# Editing a minibinder against an Aliidongia DUF2147 protein

The target is a DUF2147 domain-containing protein from Aliidongia.

Target sequence: MILGLALAMGAGVFLPSMPARAAGDDITGWWFDQTKRAGILIEPCGQHLCGKVAWLREPLNPDGKPKVDANNPDAKLKTRPICQLPMIGGFNKTGQGEWEDGWIYNPEDGDTYKSRMVLQDDGTLKVRGFIGVPWLGKSQVWTRPPTTLTECTPA

Starting binder, the first template: SFTPEEMKRLLEVEKKMKELIDKGLPMNNGISLKGLTPEQKKQLRKYHKEFLKLYEKYKEYIAQ

Here is the predicted structure of the unmutated complex.
């Protein structure tokens, strides 16, 4: 009878056996956010990774106007479109399937948080937003869309 | 140095921050402070500043 299993604490860095995806841990390209209402396009930006809202399932409000960044704390930015909004950035790769030191902006509350990302064994991307240290936060899971999305055009 | 009193305060501040973060509304997903009052957001910012000061001091202490 052997129990000794559940442990994996600390930094949470593991060496899982990876599926044989030829690209390894390349997370550039399209992702659905957890609700699948937004498509995020991740791309290199200098020495970092950045990402923007590049697709919206519902780009217009019920009144027919484009969605805008209305909760932004800067009054000059409240009217900028959600389409093409910079949403994540500043990420440095710190290990296989791990990116740290980034930021994530949440337009629903107008706040920006520190962020890290981990590419999971099933090909999904765990995106964590936090205050101070990574364990003071909440995570979401982004997924690859089944088909390539078309970038939205700001109105 | 890093005293037992500083460690107790660091853990207390961490707990208070977690409680406030957990009160944020789960919007579409991820972290959000929507649902906190302006007073709660102000308190979270105060705890965050105090946390960073203590945590950076703690990290320097354990790196020696």
């Amino acid at each position: 009878m052997i129990l000794g299993l559940a442990l994996a604490m600390g930094a949470g860095v593991f060496l899982p056996s990876m599926p044989a995806r030829a690209a390894g841990d390349d997370i550039t390209g399209w992702w659905f956010d957890q609700t699948k209402r937004a498509g995020i396009l991740i791309e290199p930006c200098g020495q970092h990774l950045c990402g923007k809202v590049a697709w919206l399932r519902e780009p217009l409000n019920p009144d027919g106007k484009p969605k805008v960044d209305a909760n932004n704390p800067d009054a000059k930015l409240k009217t900028r479109p959600i389409c093409q909004l910079p949403m994540i950035g500043g990420f440095n790769k710190t290990g296989q399937g791990e990116w740290e030191d980034g930021w994530i902006y949440n337009p629903e509350d107008g706040d920006t948080y520190k962020s890290r990302m981990v590419l999971q064994d099933d090909g999904t991307l765990k995106v964590r937003g936090f205050i101070g240290v990574p364990w003071l936060g909440k995570s979401q899971v982004w997924t690859r869309p089944p088909t390539t999305l078309t970038e939205c055009t700001p109105a | 140095s890093f005293t037992p009193e500083e460690m107790k305060r660091l853990l207390e501040v961490e707990k208070k921050m977690k409680e406030l973060i957990d009160k944020g509304l789960p919007m579409n997903n991820g972290i959000s402070l929507k649902g906190l009052t302006p007073e709660q957001k102000k308190q979270l910012r105060k705890y965050h500043k105090e946390f960073l000061k203590l945590y950076e001091k703690y990290k320097e202490y354990i790196a020696q």

Every structure here is a model, and whether an edit strengthens, weakens or maintains binding is computed rather than measured.

## Candidate 1: L33N and Y55F

Binder loop residue L33 rests against target Y113 and I131, its backbone hydrogen-bonding to target D109 and Y113. Y55, in the binder's second helix, meets target V133 and W135. What follows from editing both?

Prediction: Affinity falls sharply, and no reliable binding arrangement emerges. Polar asparagine may suit leucine's hydrophobic surroundings poorly, but the edits' effects cannot be separated.

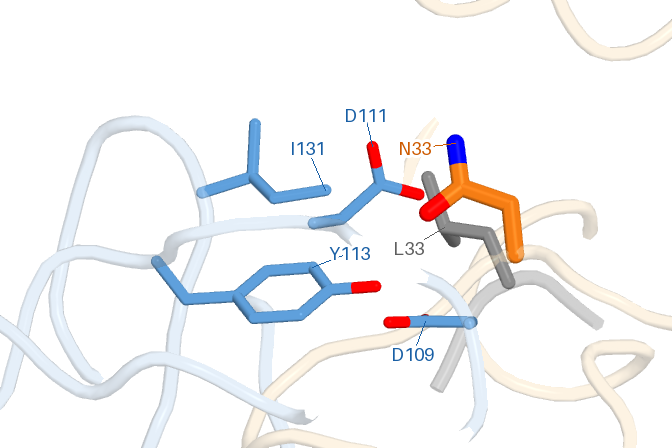
L33N on the earlier pose near target D109, D111, Y113 and I131, with the old side chain gray, the new orange and target residues blue. In every panel, a dashed line is a polar contact in that particular model; the text counts only contacts that most of the models share.

## Candidate 2: I21F

I21, in the binder's first helix, lies against target I131 and L136. Can an aromatic ring take its place?

Prediction: The candidate is far inferior by the score, and its placement is uncertain. Phenylalanine is hydrophobic too, so size or shape is the likely difficulty.

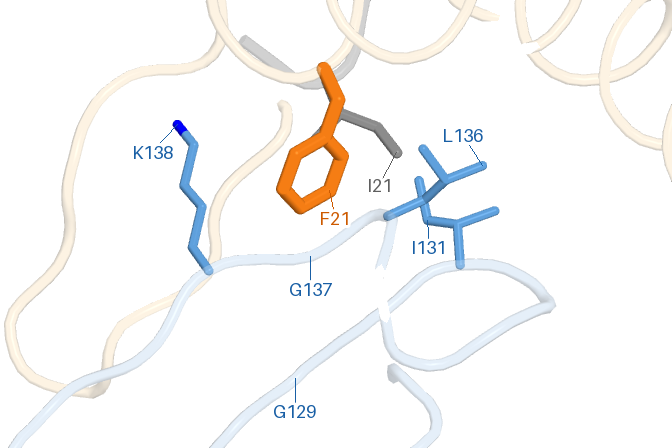
I21F with target G129, I131, L136, G137 and K138.

## Candidate 3: L33I

Binder L33 touches target Y113 and I131. What happens with its isomer?

Prediction: It comes out far behind, without a dependable model of the complex. Isoleucine branches nearer the backbone, which may disturb the loop's bonds to target D109 and Y113.

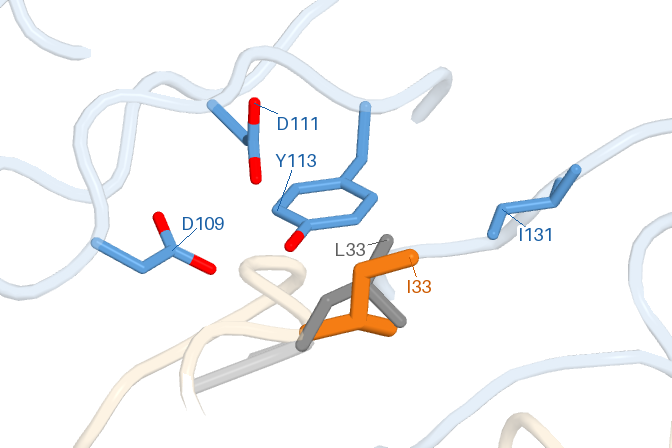
L33I on the earlier pose, with target D109, D111, Y113 and I131.

## Candidate 4: S32A

Binder loop residue S32 hydrogen-bonds to target D109. How much does its hydroxyl matter?

Prediction: Affinity drops steeply, and the binder cannot be placed with confidence. Alanine's side chain offers no hydrogen bond, suggesting that serine helps secure the loop.

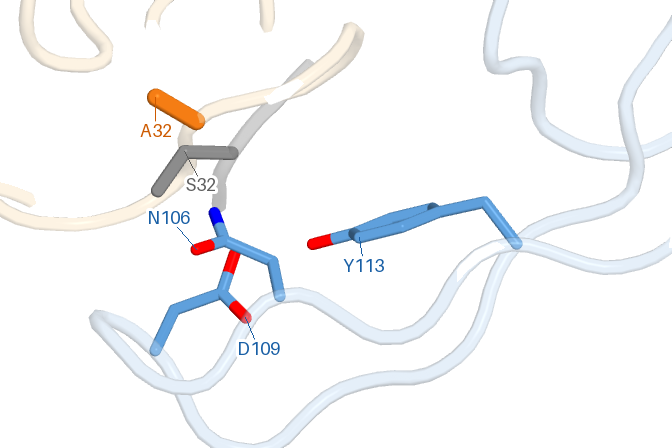
S32A with target N106, D109 and Y113.

## Candidate 5: E14T and S32M

E14, in the binder's first helix, hydrogen-bonds to target W135 and touches L136, while binder S32 bonds to target D109. How do threonine and methionine fare?

Prediction: The pair is far inferior, again leaving the complex unsettled. Methionine, like alanine, lacks the hydroxyl, though E14T may share responsibility.

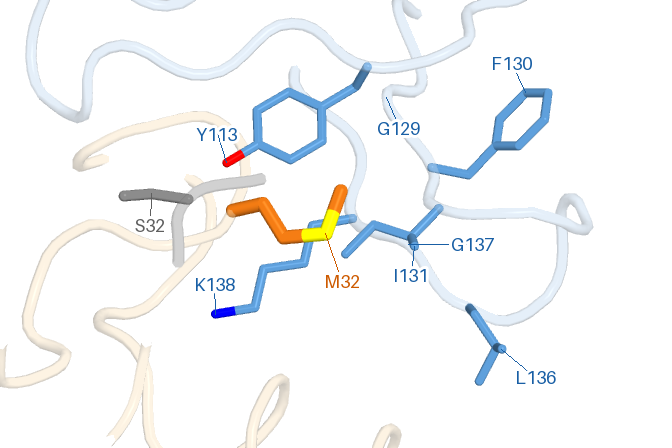
S32M with target Y113, G129, F130, I131, L136, G137 and K138.

## Candidate 6: E14L and K34R

Binder E14 bonds to target W135, and binder loop residue K34 only grazes target E108 and D109. What do a hydrophobic side chain and a different cation bring?

Prediction: Affinity falls. L14 touches target W135 and L136 without the hydrogen bond, and R34 remains peripheral. Binder N29 reaches target M87, but binder F51 and Y55 lose target L136 and W135, respectively. The missing bond is a plausible cause, though not isolated here.

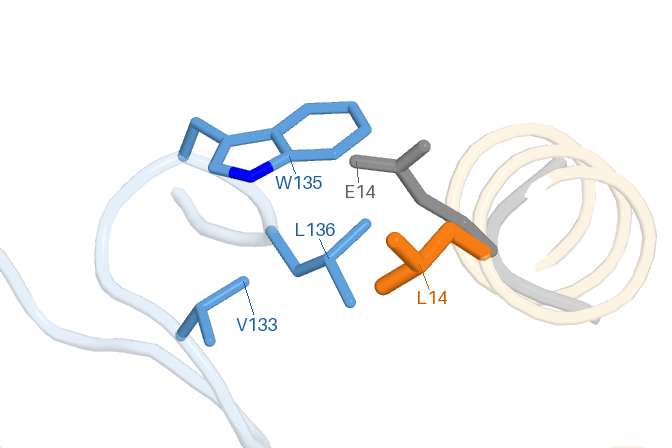
E14L with target V133, W135 and L136.

## Candidate 7: E12Y

E12, in the binder's first helix, makes no lasting contact with the target. Does tyrosine there change anything?

Prediction: The candidate is superior by the score and becomes the template. Y12 has no steady partner either, so contacts do not explain the gain.

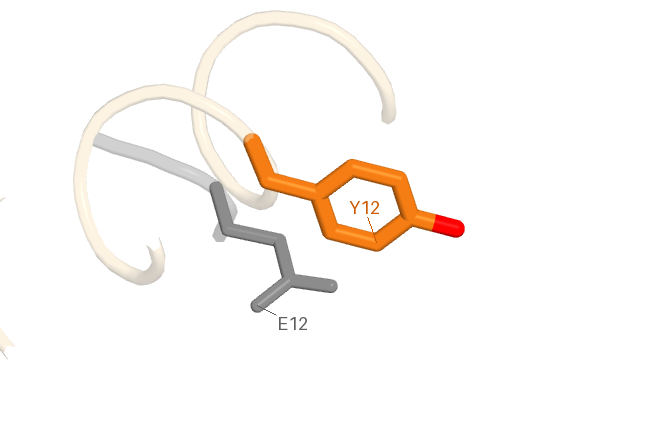
E12Y, with no target residue close enough to draw.

## Candidate 8: H48N

H48, in the binder's second helix, leans on target I131. What if its ring becomes a smaller amide?

Prediction: H48N comes out ahead and is carried forward. N48 still touches target I131, and binder L52 now meets target G132. The smaller residue may let the helix settle closer.

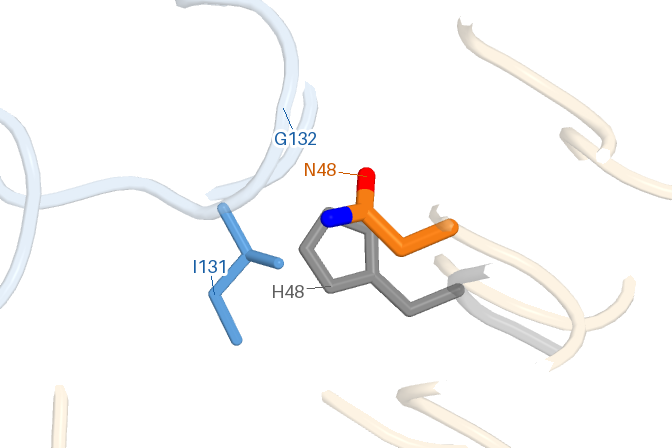
H48N with target I131 and G132.

## Candidate 9: Y55W

Binder Y55 sits against target V133 and W135. How does a larger ring compare?

Prediction: The two are about level, and the template stays. W55 has the same partners, so its extra surface apparently adds little.

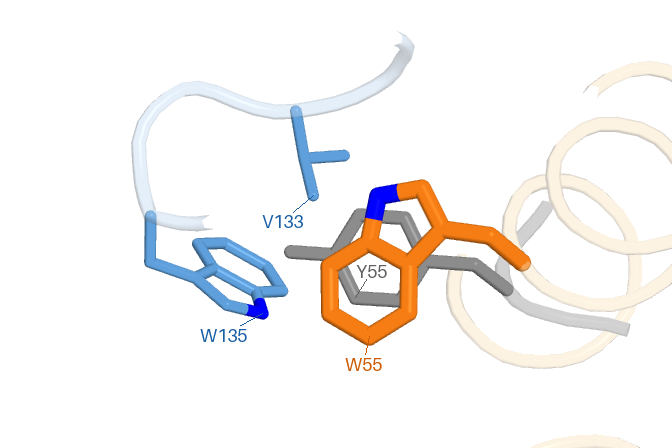
Y55W with target V133 and W135.

## Candidate 10: N29M and L33Y

In this template, binder loop residue N29 hydrogen-bonds to target E108, and binder L33 engages target D109, Y113 and I131. What comes of enlarging both?

Prediction: Affinity falls, and the binder shifts. M29 meets target M87 and P107, while Y33 trades leucine's partners for target K138. The helices gain contacts, but binder N28 and I31 lose their backbone bonds to target Q34 and N106. The loop probably cannot hold its position with this pair.

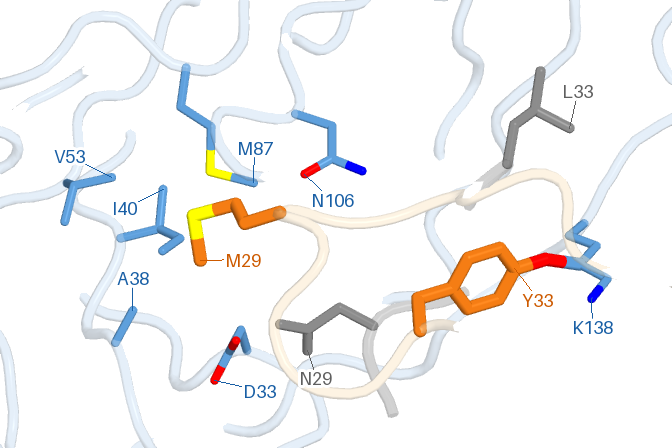
N29M and L33Y, with the old binder laid onto the new pose, near target D33, A38, I40, V53, M87, N106 and K138.

## Candidate 11: L25S and M27N

In the binder's loop, L25 only brushes target K138, and M27 currently has no steady partner. What happens when both turn polar?

Prediction: The pair comes out ahead and joins the template. S25 contacts target K138, while N27 has no lasting contact. Binder D22 gains a salt bridge to target K138, binder N29 bonds to target Q34, and binder I21 reaches target G137. The loop may sit better, but neither edit alone can claim the credit.

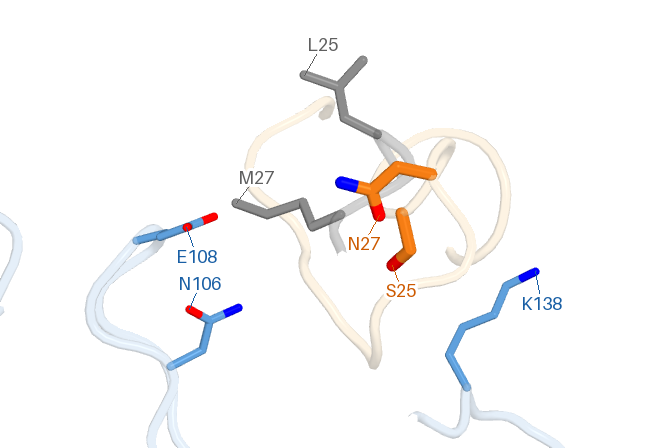
L25S and M27N with target N106, E108 and K138.

## Candidate 12: E14V

Binder E14 still bonds to target W135 and touches L136. Can valine stand in?

Prediction: It is inferior by the score. V14 touches target W135 but loses the hydrogen bond and target L136. Binder F51 gains target W135, while binder I21 loses target G137. Together with the leucine result, this suggests that hydrophobic contact cannot replace glutamate's bond.

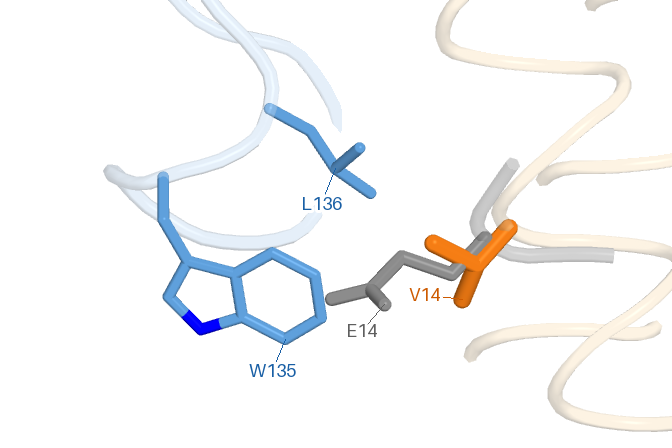
E14V with target W135 and L136.

## Candidate 13: M17F and N48V

M17, in the binder's first helix, touches target L136, and binder N48 touches target I131. What does more hydrophobic character do here?

Prediction: The candidate comes out behind. F17 reaches both target residues and V48 keeps I131, but binder I21 and L33 both lose target I131. The new side chains may crowd out established ones, with either edit potentially responsible.

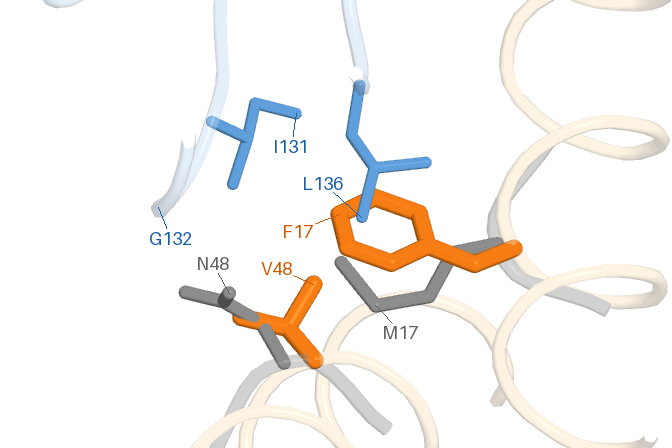
M17F and N48V with target I131, G132 and L136.

## Candidate 14: N29D

Binder N29 now hydrogen-bonds to target Q34. What if its amide becomes an acid?

Prediction: Affinity is essentially unchanged, and the template keeps asparagine. D29 only skims target Q34, T35, S139 and Q140, so this side-chain bond seems dispensable.

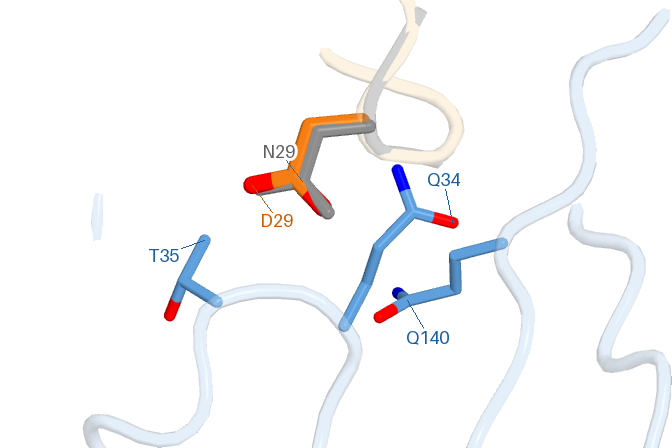
N29D with target Q34, T35 and Q140.

## Candidate 15: S25L and N48H

Binder S25 touches target K138, and binder N48 touches target I131. What happens when both revert to their starting residues?

Prediction: Affinity falls sharply. L25 and H48 keep those partners, yet binder D22 loses its salt bridge, N29 its bond to target Q34, and G30 its backbone bond with target S139. Bulk at one or both positions probably disturbs these polar contacts.

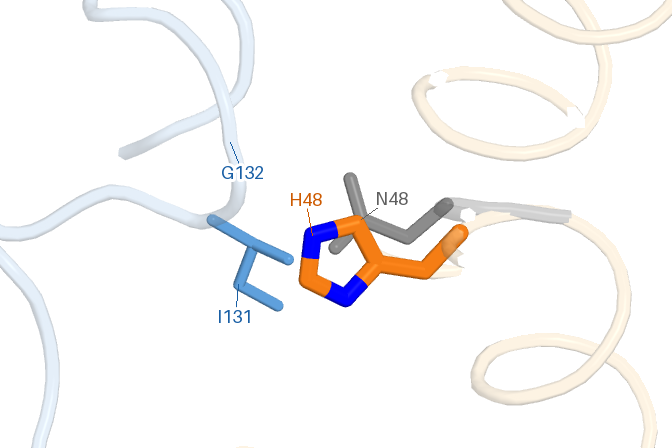
N48H with target I131 and G132.

## Candidate 16: S25D

Binder S25 lies beside positively charged target K138. How does a negative charge fare there?

Prediction: S25D is inferior by the score. D25 does form a salt bridge with target K138, and the loop gains contacts with target I104, K138 and Q140. However, binder N28 and N29 lose their bonds to target Q34, and binder G30 its bond with target S139. The rearrangement seems to cost more than the charge pair returns.

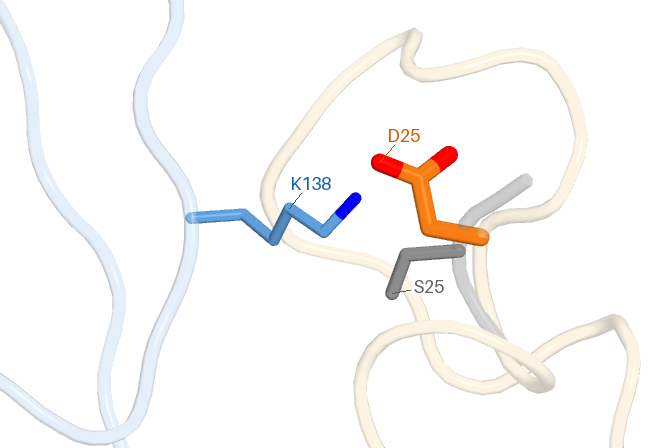
S25D with target K138.

## Candidate 17: F51W

F51, in the binder's second helix, nestles against target V133 and L136. What does tryptophan do in its place?

Prediction: It comes out far behind. W51 adds target W135, but binder I21, L33 and L52 lose target G137, I131 and G132, respectively. The larger ring may wedge the surfaces apart.

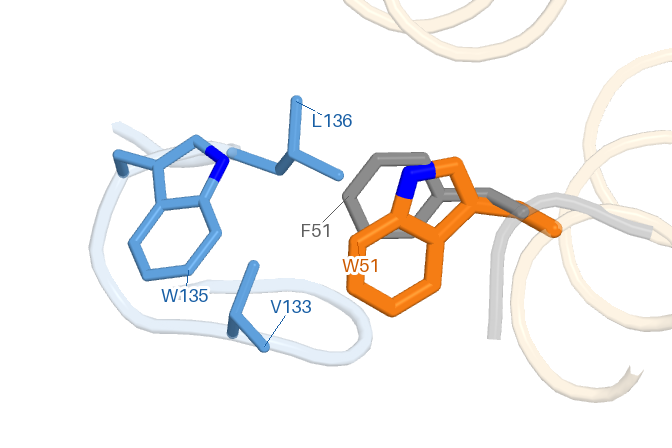
F51W with target V133, W135 and L136.

## The resulting design

Candidate 11 is the best overall, carrying E12Y, L25S, M27N and H48N. Its predicted affinity is far above that of the start, and its interface is modelled with confidence.

Final sequence: SFTPEEMKRLLYVEKKMKELIDKGSPNNNGISLKGLTPEQKKQLRKYNKEFLKLYEKYKEYIAQ

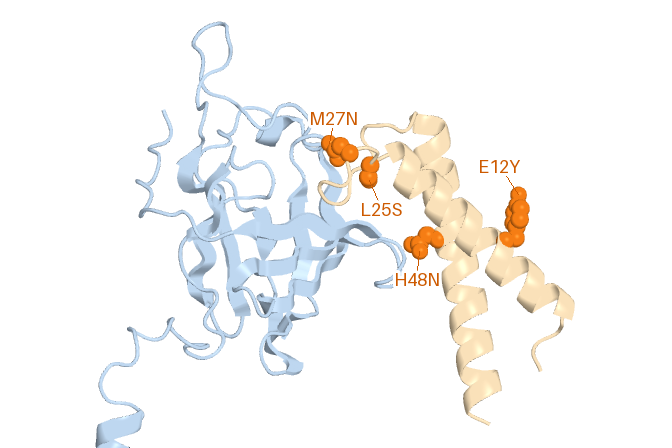
The final complex, target pale blue and binder pale orange, with side chains that differ from the start as orange spheres.

## What this target wants

The predictions favor closely fitted hydrophobic residues around the target loop from I131 to L136. Binder M17, I21, F51 and Y55 cover this patch, with I31 and L33 spanning target Y113 and I131. Isoleucine at binder position 21, leucine at 33 and phenylalanine at 51 each beat a hydrophobic alternative, whereas 55 accepts tyrosine or tryptophan.

They also favor specific polar partners: binder E14 for target W135, and binder S32, which bonds to target D109 in the starting model. Compact polar residues suit binder positions 25 and 48, with serine preferred over aspartate at 25. In the final model, binder D22 and K41 pair with target K138 and D111, and the binder's loop backbone bonds to target Q34, N106, D109, Y113 and S139.

The models argue against extra bulk at binder positions 21 and 51, early branching at 33, and removing the polar groups at 14 and 32. A new contact is no predicted gain if it displaces those already holding the interface together.